# Fitting an antibody Fv to a PadR domain

A surface that mixes charged and nonpolar groups poses a double problem: a binder must cover the nonpolar patches while compensating every charge it takes out of water. The target here, a transcription regulator PadR N-terminal domain-containing protein from the Terrabacteria group, presented such a surface across a helix, neighbouring strands and a loop.

Target sequence: MEYCVLATIGDGEMYGLDIANGLQRRGLLTSEGTLYPLLARLRRNGLVKTSWRESSQGAPRRYYTLTESGQQSLAAFAEVWETFSASVTDTLNSTTGGTP

Starting Fv: VH: EVQLQQSGPELVQPGASVKISCKTSGYNDDFDGIHWVKQSHGKSLEWIGGILIESGKASYKQSFKDKATLTVDKSSSTAYMELNSLTSEDSAVYYCATWDGDYWGQGTLVTVSA VL: DILLTQSPAILSVSPGERVSFSCRASQSIGEFLHWFQQRINGSPRLLIEYASVLASGIPSRFSGSGSGTDFTLTINSVESEDIADYYCQQVYGYSGTFGSGTKLEIK

Predicted complex (target, then binder):
């Protein structure tokens, strides 16, 4: 889940609701109750940073961007995932790839 | 080592004004703004308002809109809160803090005496 | 206005006991609740953000749970340094309301 959040932010700057909507559209998030604690942990671990932006008539909004460490962590995950997912796919095809 | 250093205690007369300072040091990267909190003796904390450092834009709780004025001096990394038309109900400890709540000033005691 | 009700007003426990603090919101605030500690003559200190995430430098005996309207701060094994007032704060709305606090006393 952590890496799905990092990937959703990517090289942009995102308001938390936009992150939630992006994850929900991909079927990766079922409630916001898991997102904001995760974002807080990512900030504490130095993988994201935040900025507060004024809004026209409401409270400031919290925006998230990846730090350099966050970008490096995402890149490292992407390499490992490429190999791992290929291996899982081969395994699944071996168990389900009988003659038609 | 983020530190928020507040100005010292104030003893003032009713009807006067006071300006409390909150100087930041050691802060980097995520320092966007300062918010202010009131604590009357033996009571809970009350959010007053906050100010974004870069824009100088302040926001206030409705009950404090006519009482408090928040400003910032970017060059000295110092935020200010001015309280006007003081009454005994304004006697309290006033804290500044970073928006995320990770760092708090030591508090400034304001005493309004007759 | 979102009201936060903390209960009880005073908790009195022995060292090493597990203690839980309750905070209830007048409407759903999701996970947008922070917990603070304030020792006598001290400034508030952030313990937990977003209901469950431990702040930097906070001992692991502290934990937070809850979502929506009911939130709990827990100290697994109370130590004498934990004598303090404990406050919850909602950060769902603009103006961040604080609860009335719970005083922790050690027998």
């Amino acid at each position: 889940m952590e890496y799905c959040v990092l990937a959703t932010i990517g090289d942009g700057e995102m308001y938390g609701l936009d992150i939630a909507n992006g994850l929900q559209r991909r079927g990766l998030l079922t409630s916001e109750g898991t997102l904001y604690p995760l974002l807080a942990r990512l900030r504490r671990n130095g993988l994201v940073k935040t900025s507060w932006r004024e809004s026209s008539q409401g409270a400031p909004r919290r925006y998230y961007t990846l730090t350099e460490s966050g970008q490096q962590s995402l890149a490292a995950f992407a390499e490992v995932w490429e190999t791992f997912s290929a291996s899982v796919t081969d395994t699944l095809n071996s168990t389900t790839g009988g003659t038609p | 080592e983020v530190q928020l250093q507040q100005s010292g205690p104030e003893l003032v007369q009713p009807g006067a004004s006071v300006k409390i300072s909150c100087k930041t040091s050691g802060y980097n990267d995520d320092f966007d703004g300062i918010h202010w909190v009131k604590q009357s003796h033996g009571k809970s904390l009350e959010w007053i308002g906050g100010i974004l450092i870069e824009s100088g834009k302040a926001s206030y709780k409705q009950s404090f809109k006519d009482k408090a004025t928040l400003t910032v001096d970017k060059s000295s990394s110092t935020a200010y809160m001015e309280l006007n038309s003081l009454t005994s109900e304004d006697s309290a400890v006033y804290y500044c803090a970073t928006w995320d709540g990770d760092y708090w000033g030591q508090g400034t005691l304001v005493t309004v005496s007759a | 206005d979102i009201l936060l009700t903390q209960s009880p007003a005073i908790l009195s426990v022995s060292p090493g006991e597990r203690v839980s603090f309750s905070c209830r919101a007048s409407q759903s605030i999701g996970e947008f609740l922070h917990w603070f500690q304030q020792r006598i003559n001290g400034s508030p200190r952030l313990l937990i953000e977003y209901a469950s995430v431990l702040a930097s430098g906070i001992p692991s005996r502290f934990s937070g749970s809850g979502s929506g309207t009911d939130f709990t701060l827990t100290i697994n094994s109370v130590e004498s340094e934990d004598i303090a007032d404990y406050y919850c704060q909602q950060v769902y709305g603009y103006s961040g309301t604080f609860g009335s606090g719970t005083k922790l006393e050690i027998k």

Every structure and binding effect described here was predicted, not measured. HC and LC mark the binder's heavy and light chains, and numbering is sequential along each chain. Each mutant was made from, and compared with, the best design so far, called the incumbent.

## HC D30S/D32S/D100N and LC A55K

Under HC D30S/D32S/D100N and LC A55K, the interface was predicted to become weaker, and the starting design stayed. HC D100, in CDR-H3, had formed a salt bridge with target R43, while HC D32 lay against target S51 and W52 and hydrogen-bonded to the W52 backbone. HC D30 and LC A55 were peripheral, the latter just reaching target R44.

The mutant could not be placed reliably, so its contacts were unknown. Removing acids and adding a lysine plausibly made the binder a poorer partner for the arginine-rich target helix.

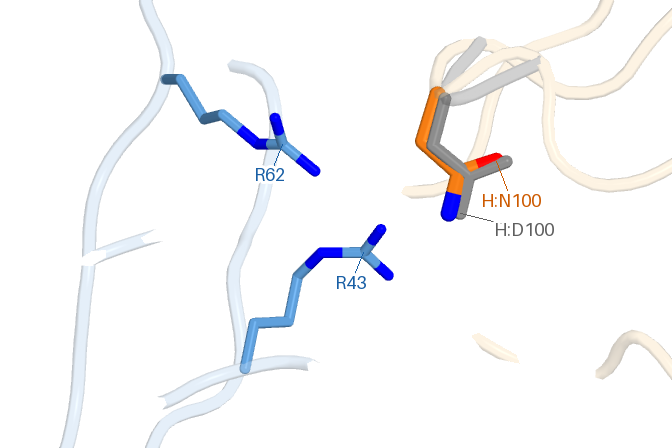
HC D100N is overlaid on the incumbent's pose near target R43 and R62, with the old side chain gray, the new one orange and target residues blue. The close-ups each come from a single predicted structure, whose polar contacts are dashed; a bond that most other predictions lack is treated as absent in the text.

## HC D102G and LC F32H/E49D

With HC D102G and LC F32H/E49D, the modelled complex seemed more loosely bound, and the mutations were dropped. HC D102 and the framework residue LC E49 had each paired with target R43 and R44, and LC F32 had rested on target Y36.

No dependable binding geometry emerged. Glycine deleted a carboxylate, aspartate shortened the reach of another, and histidine made an aromatic contact residue more polar. Any of these could have contributed.

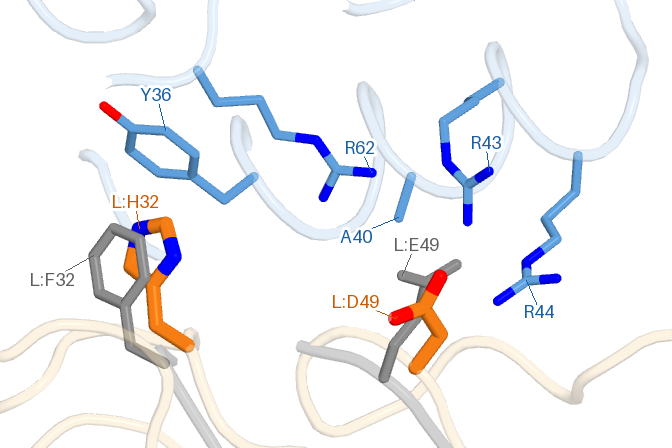
LC F32H/E49D is overlaid on the incumbent's pose beside target Y36, A40, R43, R44 and R62.

## HC L52D/S55N and LC Y50W

Bearing HC L52D/S55N and LC Y50W, the Fv was predicted to bind less readily, so the incumbent stood. LC Y50, in CDR-L2, had covered target Y36, P37 and A40 and hydrogen-bonded to target R62. HC L52 had leaned on target W52 and E54, with HC S55 only grazing the latter.

The mutant's placement was uncertain. Tryptophan, bulkier and lacking the tyrosine hydroxyl, may have fitted poorly, and an aspartate at HC 52 may have repelled target E54.

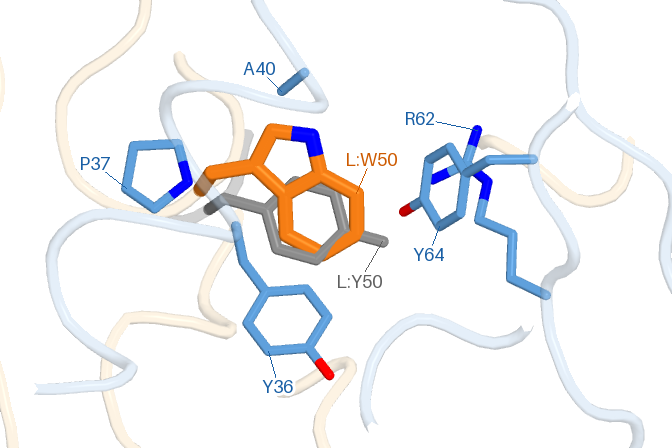
LC Y50W is overlaid on the incumbent's pose among target Y36, P37, A40, R62 and Y64.

## HC D100S and LC Y50M/S56K

When the binder carried HC D100S and LC Y50M/S56K, its predicted affinity fell, and the mutant was set aside. The mutations removed the carboxylate facing target R43 and the phenol that had bonded to target R62. They also put a positive charge at LC 56, which had bordered target R44. Lost polar pairing and repulsion were both reasonable explanations, but there was no trustworthy model of the complex to check them against.

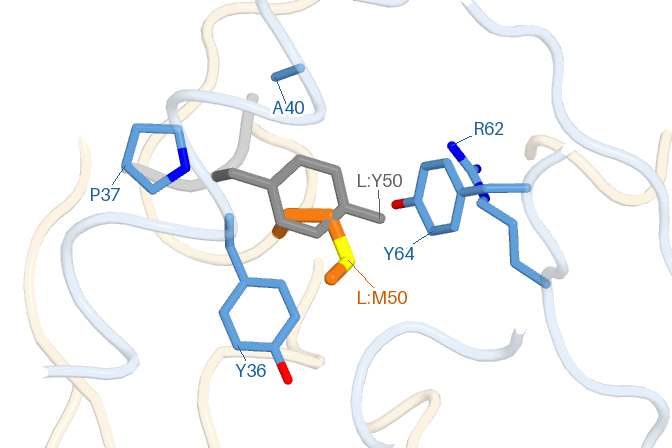
LC Y50M is shown with target Y36, P37, A40, R62 and Y64.

## HC F31S

Seemingly, the computed affinity of the HC F31S mutant was about the same as that of the incumbent, which was retained. Neither phenylalanine nor serine at this CDR-H1 position touched the target consistently, which probably explained why the ring was dispensable. Elsewhere, LC Y94 lost contact with target P60 at no evident net cost.

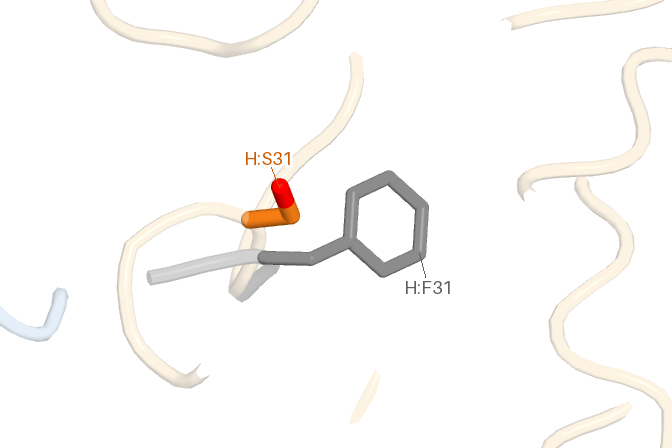
HC F31S is shown with no target residue near enough to be drawn.

## LC Y94W

LC Y94W was worth a look, because it improved predicted binding, and this mutant became the incumbent. The CDR-L3 tyrosine had lain along target loop residues G58, A59 and P60, whereas tryptophan engaged only A59 and P60. The gain thus did not come from reaching more residues. The broader indole may have covered this small nonpolar patch more effectively.

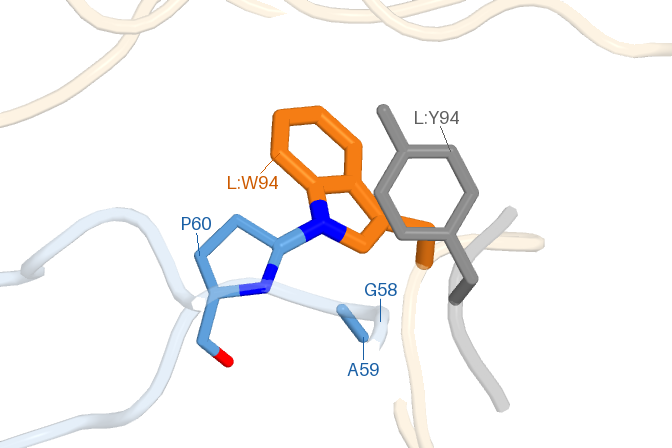
LC Y94W is shown beside target G58, A59 and P60.

## HC D102S

Under HC D102S, the interface was predicted to become far weaker, and the aspartate was kept. This CDR-H3 residue had formed salt bridges with target R43 and R44, which a neutral serine could not reproduce. Although the mutant had no well-defined pose, the single mutation tied the loss to this position, most likely to its negative charge.

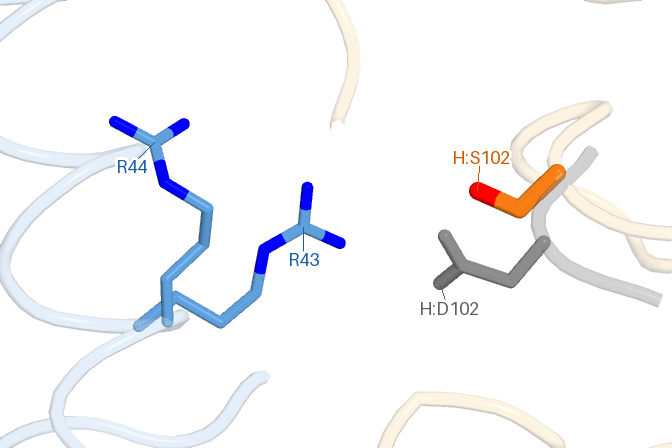
HC D102S is shown with target R43 and R44.

## HC D30E

With HC D30E, the modelled complex seemed about as tightly bound, and the mutation was not adopted. Aspartate had only brushed target K49, and glutamate made no lasting contact. Lengthening an acid at the rim apparently neither created nor broke anything important.

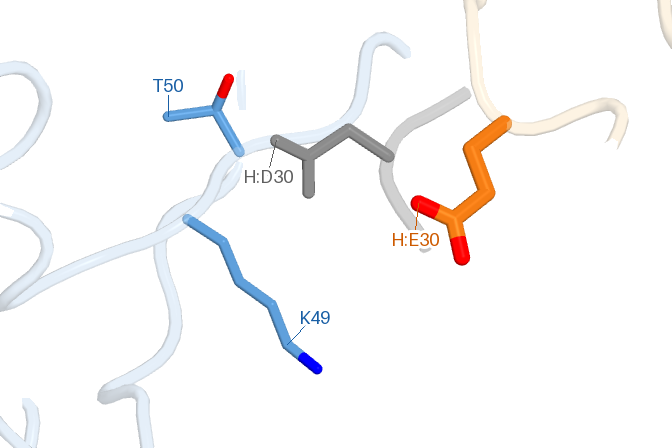
HC D30E is shown near target K49 and T50.

## HC F31I and LC Y50H/S56I

Bearing HC F31I and LC Y50H/S56I, the Fv was predicted to bind much less readily, and the incumbent remained. In that incumbent, LC Y50 contacted target Y36 and A40 and bonded to target R62, while LC S56 now hydrogen-bonded to target R44. HC F31 had no regular partner.

The new contacts could not be established. Histidine may have been too short to replace the tyrosine, and isoleucine had no hydroxyl to offer, so suspicion fell mainly on the LC mutations.

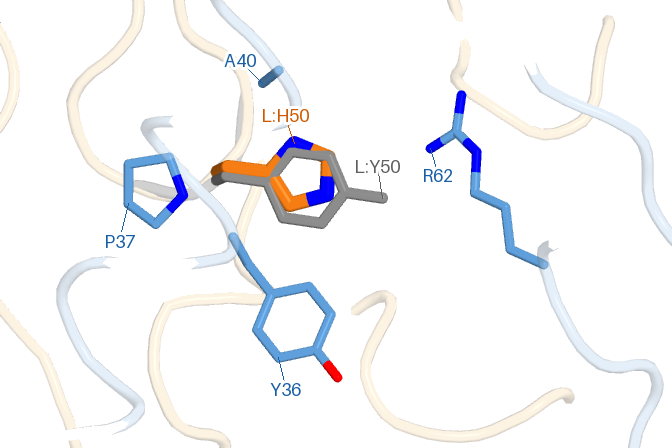
LC Y50H is overlaid on the incumbent's pose with target Y36, P37, A40 and R62.

## HC L52I and LC E31D/S56A

When the binder carried HC L52I and LC E31D/S56A, its expected affinity fell sharply, and none of these mutations was kept. HC L52 had touched target E54 and P60, LC E31 had sat against target G33 and P37, and LC S56 had bonded to target R44.

The changes looked conservative, yet they moved a branch point, shortened a side chain and removed a hydroxyl. No reliable pose was found, and the loss could not be apportioned among them.

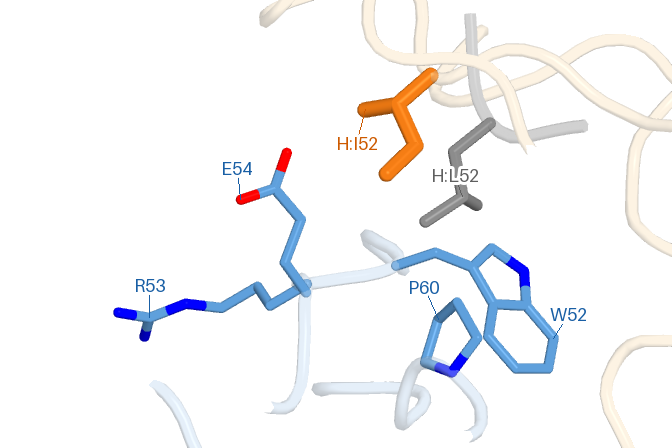
HC L52I is shown with target W52, R53, E54 and P60.

## HC F31S/D32N and LC S52E

Seemingly, the computed affinity of the HC F31S/D32N and LC S52E mutant was higher than that of the incumbent, which it replaced. LC S52 had scarcely reached target P37 and R41, but glutamate lay against the proline and formed a salt bridge with the arginine. HC 32 went from resting on target W52 to hydrogen-bonding with its backbone, and HC 31 still made no consistent contact.

The new ion pair was an attractive explanation, particularly as HC F31S alone had been neutral, but its effect was not separated from that of HC D32N.

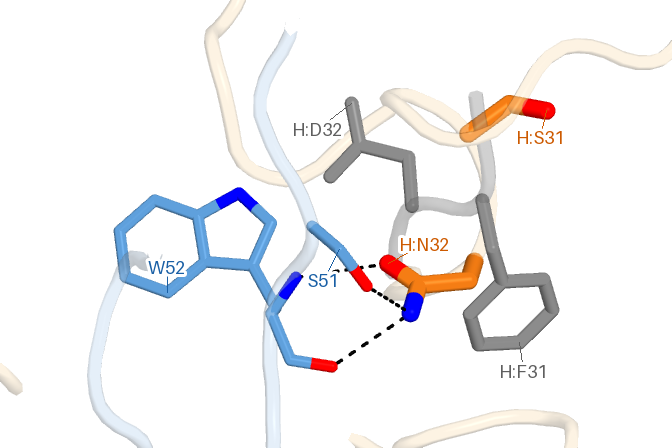
HC F31S/D32N is shown beside target S51 and W52.

## LC V53W

LC V53W was worth a look, because it severely impaired predicted binding, so valine stayed. This CDR-L2 valine had nestled against target P37, A40 and R41 on the helix. The mutant could not be positioned with confidence, but the likeliest reading was steric: a space suited to valine had no room for an indole.

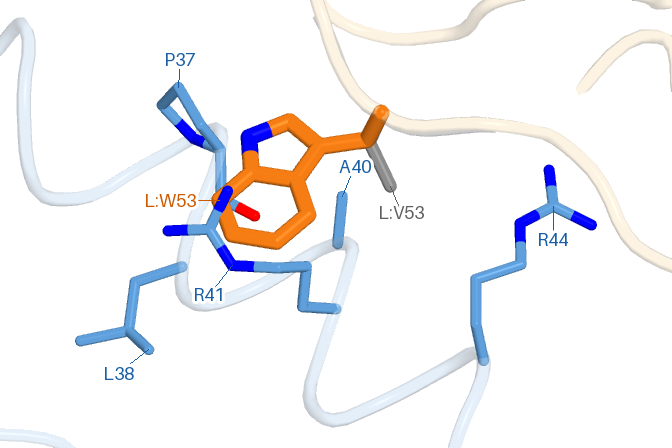
LC V53W is overlaid on the incumbent's pose against target P37, L38, A40, R41 and R44.

## HC G33I

Under HC G33I, the interface was predicted to become stronger, and the mutation was carried forward. Glycine had made no persistent contact, whereas isoleucine reached from CDR-H1 to target W52 and P60. HC W99 meanwhile lost its contact with that proline. The added hydrocarbon probably filled a gap beside the nonpolar rings, more than repaying that loss.

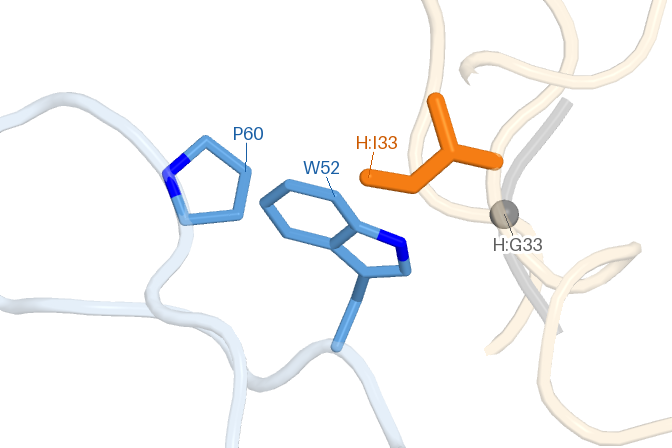
HC G33I is shown with target W52 and P60.

## HC I34M/E54S and LC E31M/Y92L

With HC I34M/E54S and LC E31M/Y92L, the modelled complex seemed more tightly bound, and this mutant became the incumbent. Methionine at LC 31, in CDR-L1, kept the contacts with target G33 and P37 but not that with target Y36. HC 54 gave up a glancing contact with target W52, while HC 34 and LC 92 had no stable target partner before or after.

The contacts did not explain the gain. Methionine may have suited an uncharged patch better than glutamate, or the other mutations may have adjusted the loops indirectly.

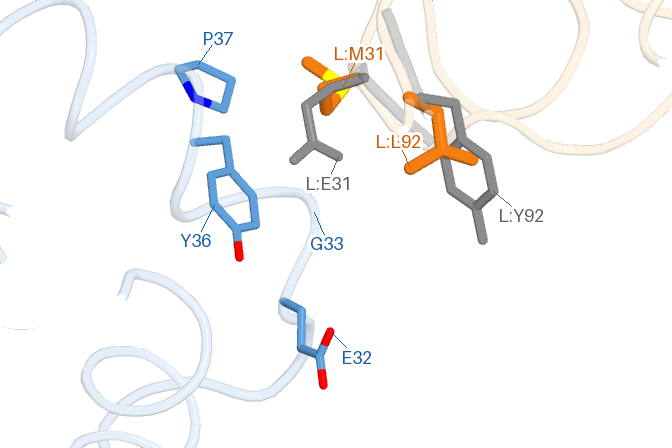
LC E31M/Y92L is shown with target E32, G33, Y36 and P37.

## HC S31L/D100E and LC E52A

Bearing HC S31L/D100E and LC E52A, the Fv was predicted to bind far less readily, and the mutant was discarded. In the incumbent, HC S31 had by now settled against target S51 and made a main-chain hydrogen bond with the backbone of target W52. Leucine kept neither interaction.

HC D100 had paired with target R43 and R62, but glutamate held only R62, and alanine at LC 52 lost target P37 and R41. HC S55 also replaced HC K57 against target E54. Weaker charge pairing and release of the strand plausibly both contributed.

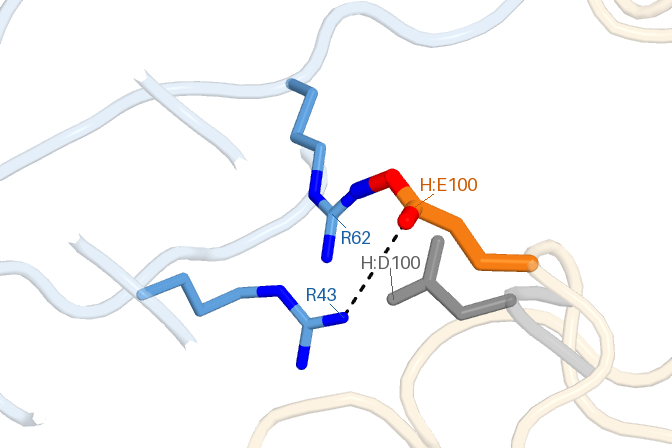
HC D100E is shown with target R43 and R62.

## HC S31V and LC M31E/E52D

When the binder carried HC S31V and LC M31E/E52D, its predicted affinity fell steeply, leaving the incumbent in place. Valine at HC 31 lost the strand contacts, although HC D30 gained a hydrogen bond to target T50 and HC N32 gained packing and a backbone bond with target W52. Aspartate at LC 52 kept the salt bridge to target R41 but no longer touched target P37. Glutamate at LC 31 met target G33 and P37, as methionine had.

The new contacts evidently did not compensate. Lost packing and the return of a charge to an uncharged patch were possible costs, though no mutation was isolated.

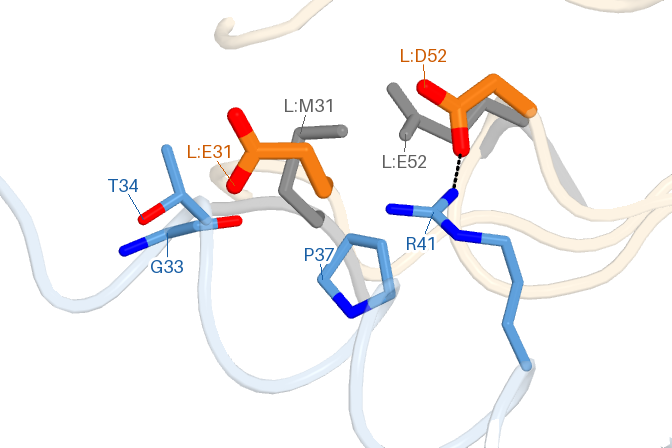
LC M31E/E52D is shown near target G33, T34, P37 and R41.

## HC W99A and LC M31D/F32H

Seemingly, the computed affinity of the HC W99A and LC M31D/F32H mutant was lower than that of the incumbent, which was kept. Each position retained its partners: target W52 for HC 99, target G33 and P37 for LC 31, and target Y36 for LC 32. The pattern of contacts therefore gave no explanation. Alanine presumably buried less surface than tryptophan, and aspartate and histidine may have been costlier to take out of water.

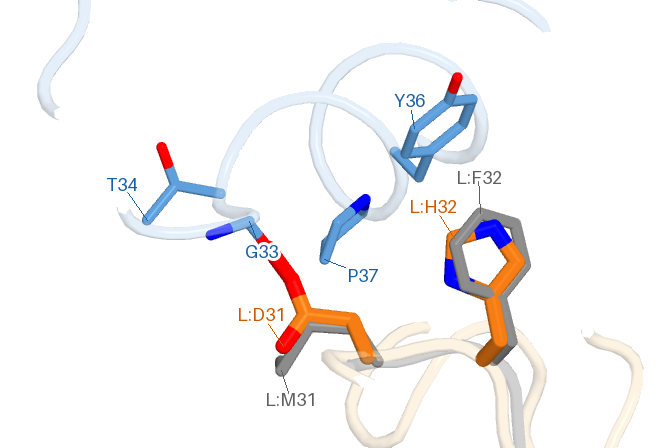
LC M31D/F32H is shown with target G33, T34, Y36 and P37.

## The resulting design and the preferences of the site

The best design combined HC F31S/D32N/G33I/I34M/E54S with LC E31M/S52E/Y92L/Y94W. It was predicted to bind far better than the starting Fv, although its interface was modelled with only moderate confidence.

Final Fv: VH: EVQLQQSGPELVQPGASVKISCKTSGYNDDSNIMHWVKQSHGKSLEWIGGILISSGKASYKQSFKDKATLTVDKSSSTAYMELNSLTSEDSAVYYCATWDGDYWGQGTLVTVSA VL: DILLTQSPAILSVSPGERVSFSCRASQSIGMFLHWFQQRINGSPRLLIEYAEVLASGIPSRFSGSGSGTDFTLTINSVESEDIADYYCQQVLGWSGTFGSGTKLEIK

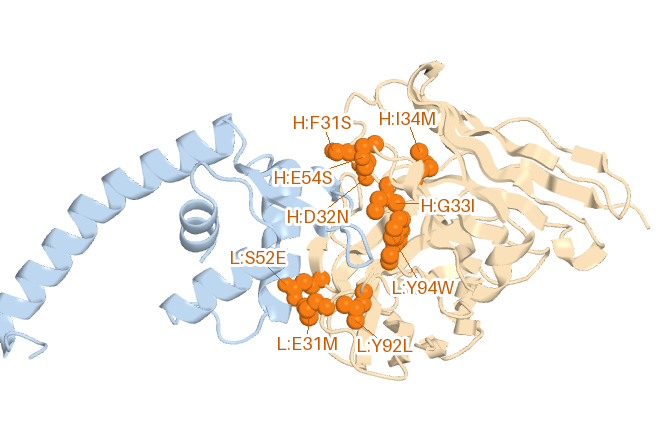
The whole final complex is shown with the target pale blue, the binder pale orange and the side chains that differ from the start as orange spheres.

The predictions favored acids facing the target's arginines: HC D102 and LC E49 for R43 and R44, HC D100 for R43 and R62, and LC E52 for R41. The evidence was cleanest for HC D102. Every mutant that neutralized one of these acids or changed its length fared worse, though the others were altered only in combinations. The same caveat applied to the apparent preference for hydroxyl groups at LC Y50 and LC S56, which bonded to target R62 and R44 respectively.

Around these charges, the predictions favored nonpolar side chains sized to the available space. Single mutations supported HC I33 against target W52 and P60, LC W94 over target A59 and P60, and a compact LC V53 against the helix. Less direct evidence supported hydrophobic residues at HC L52, HC W99, LC M31 and LC F32, and a small serine at HC 31 once its backbone met the target strand.

The changes to avoid, on these predictions, were removing acids or adding lysines near the arginines, replacing LC Y50, making the packing residues more polar, and forcing a bulky ring into LC 53.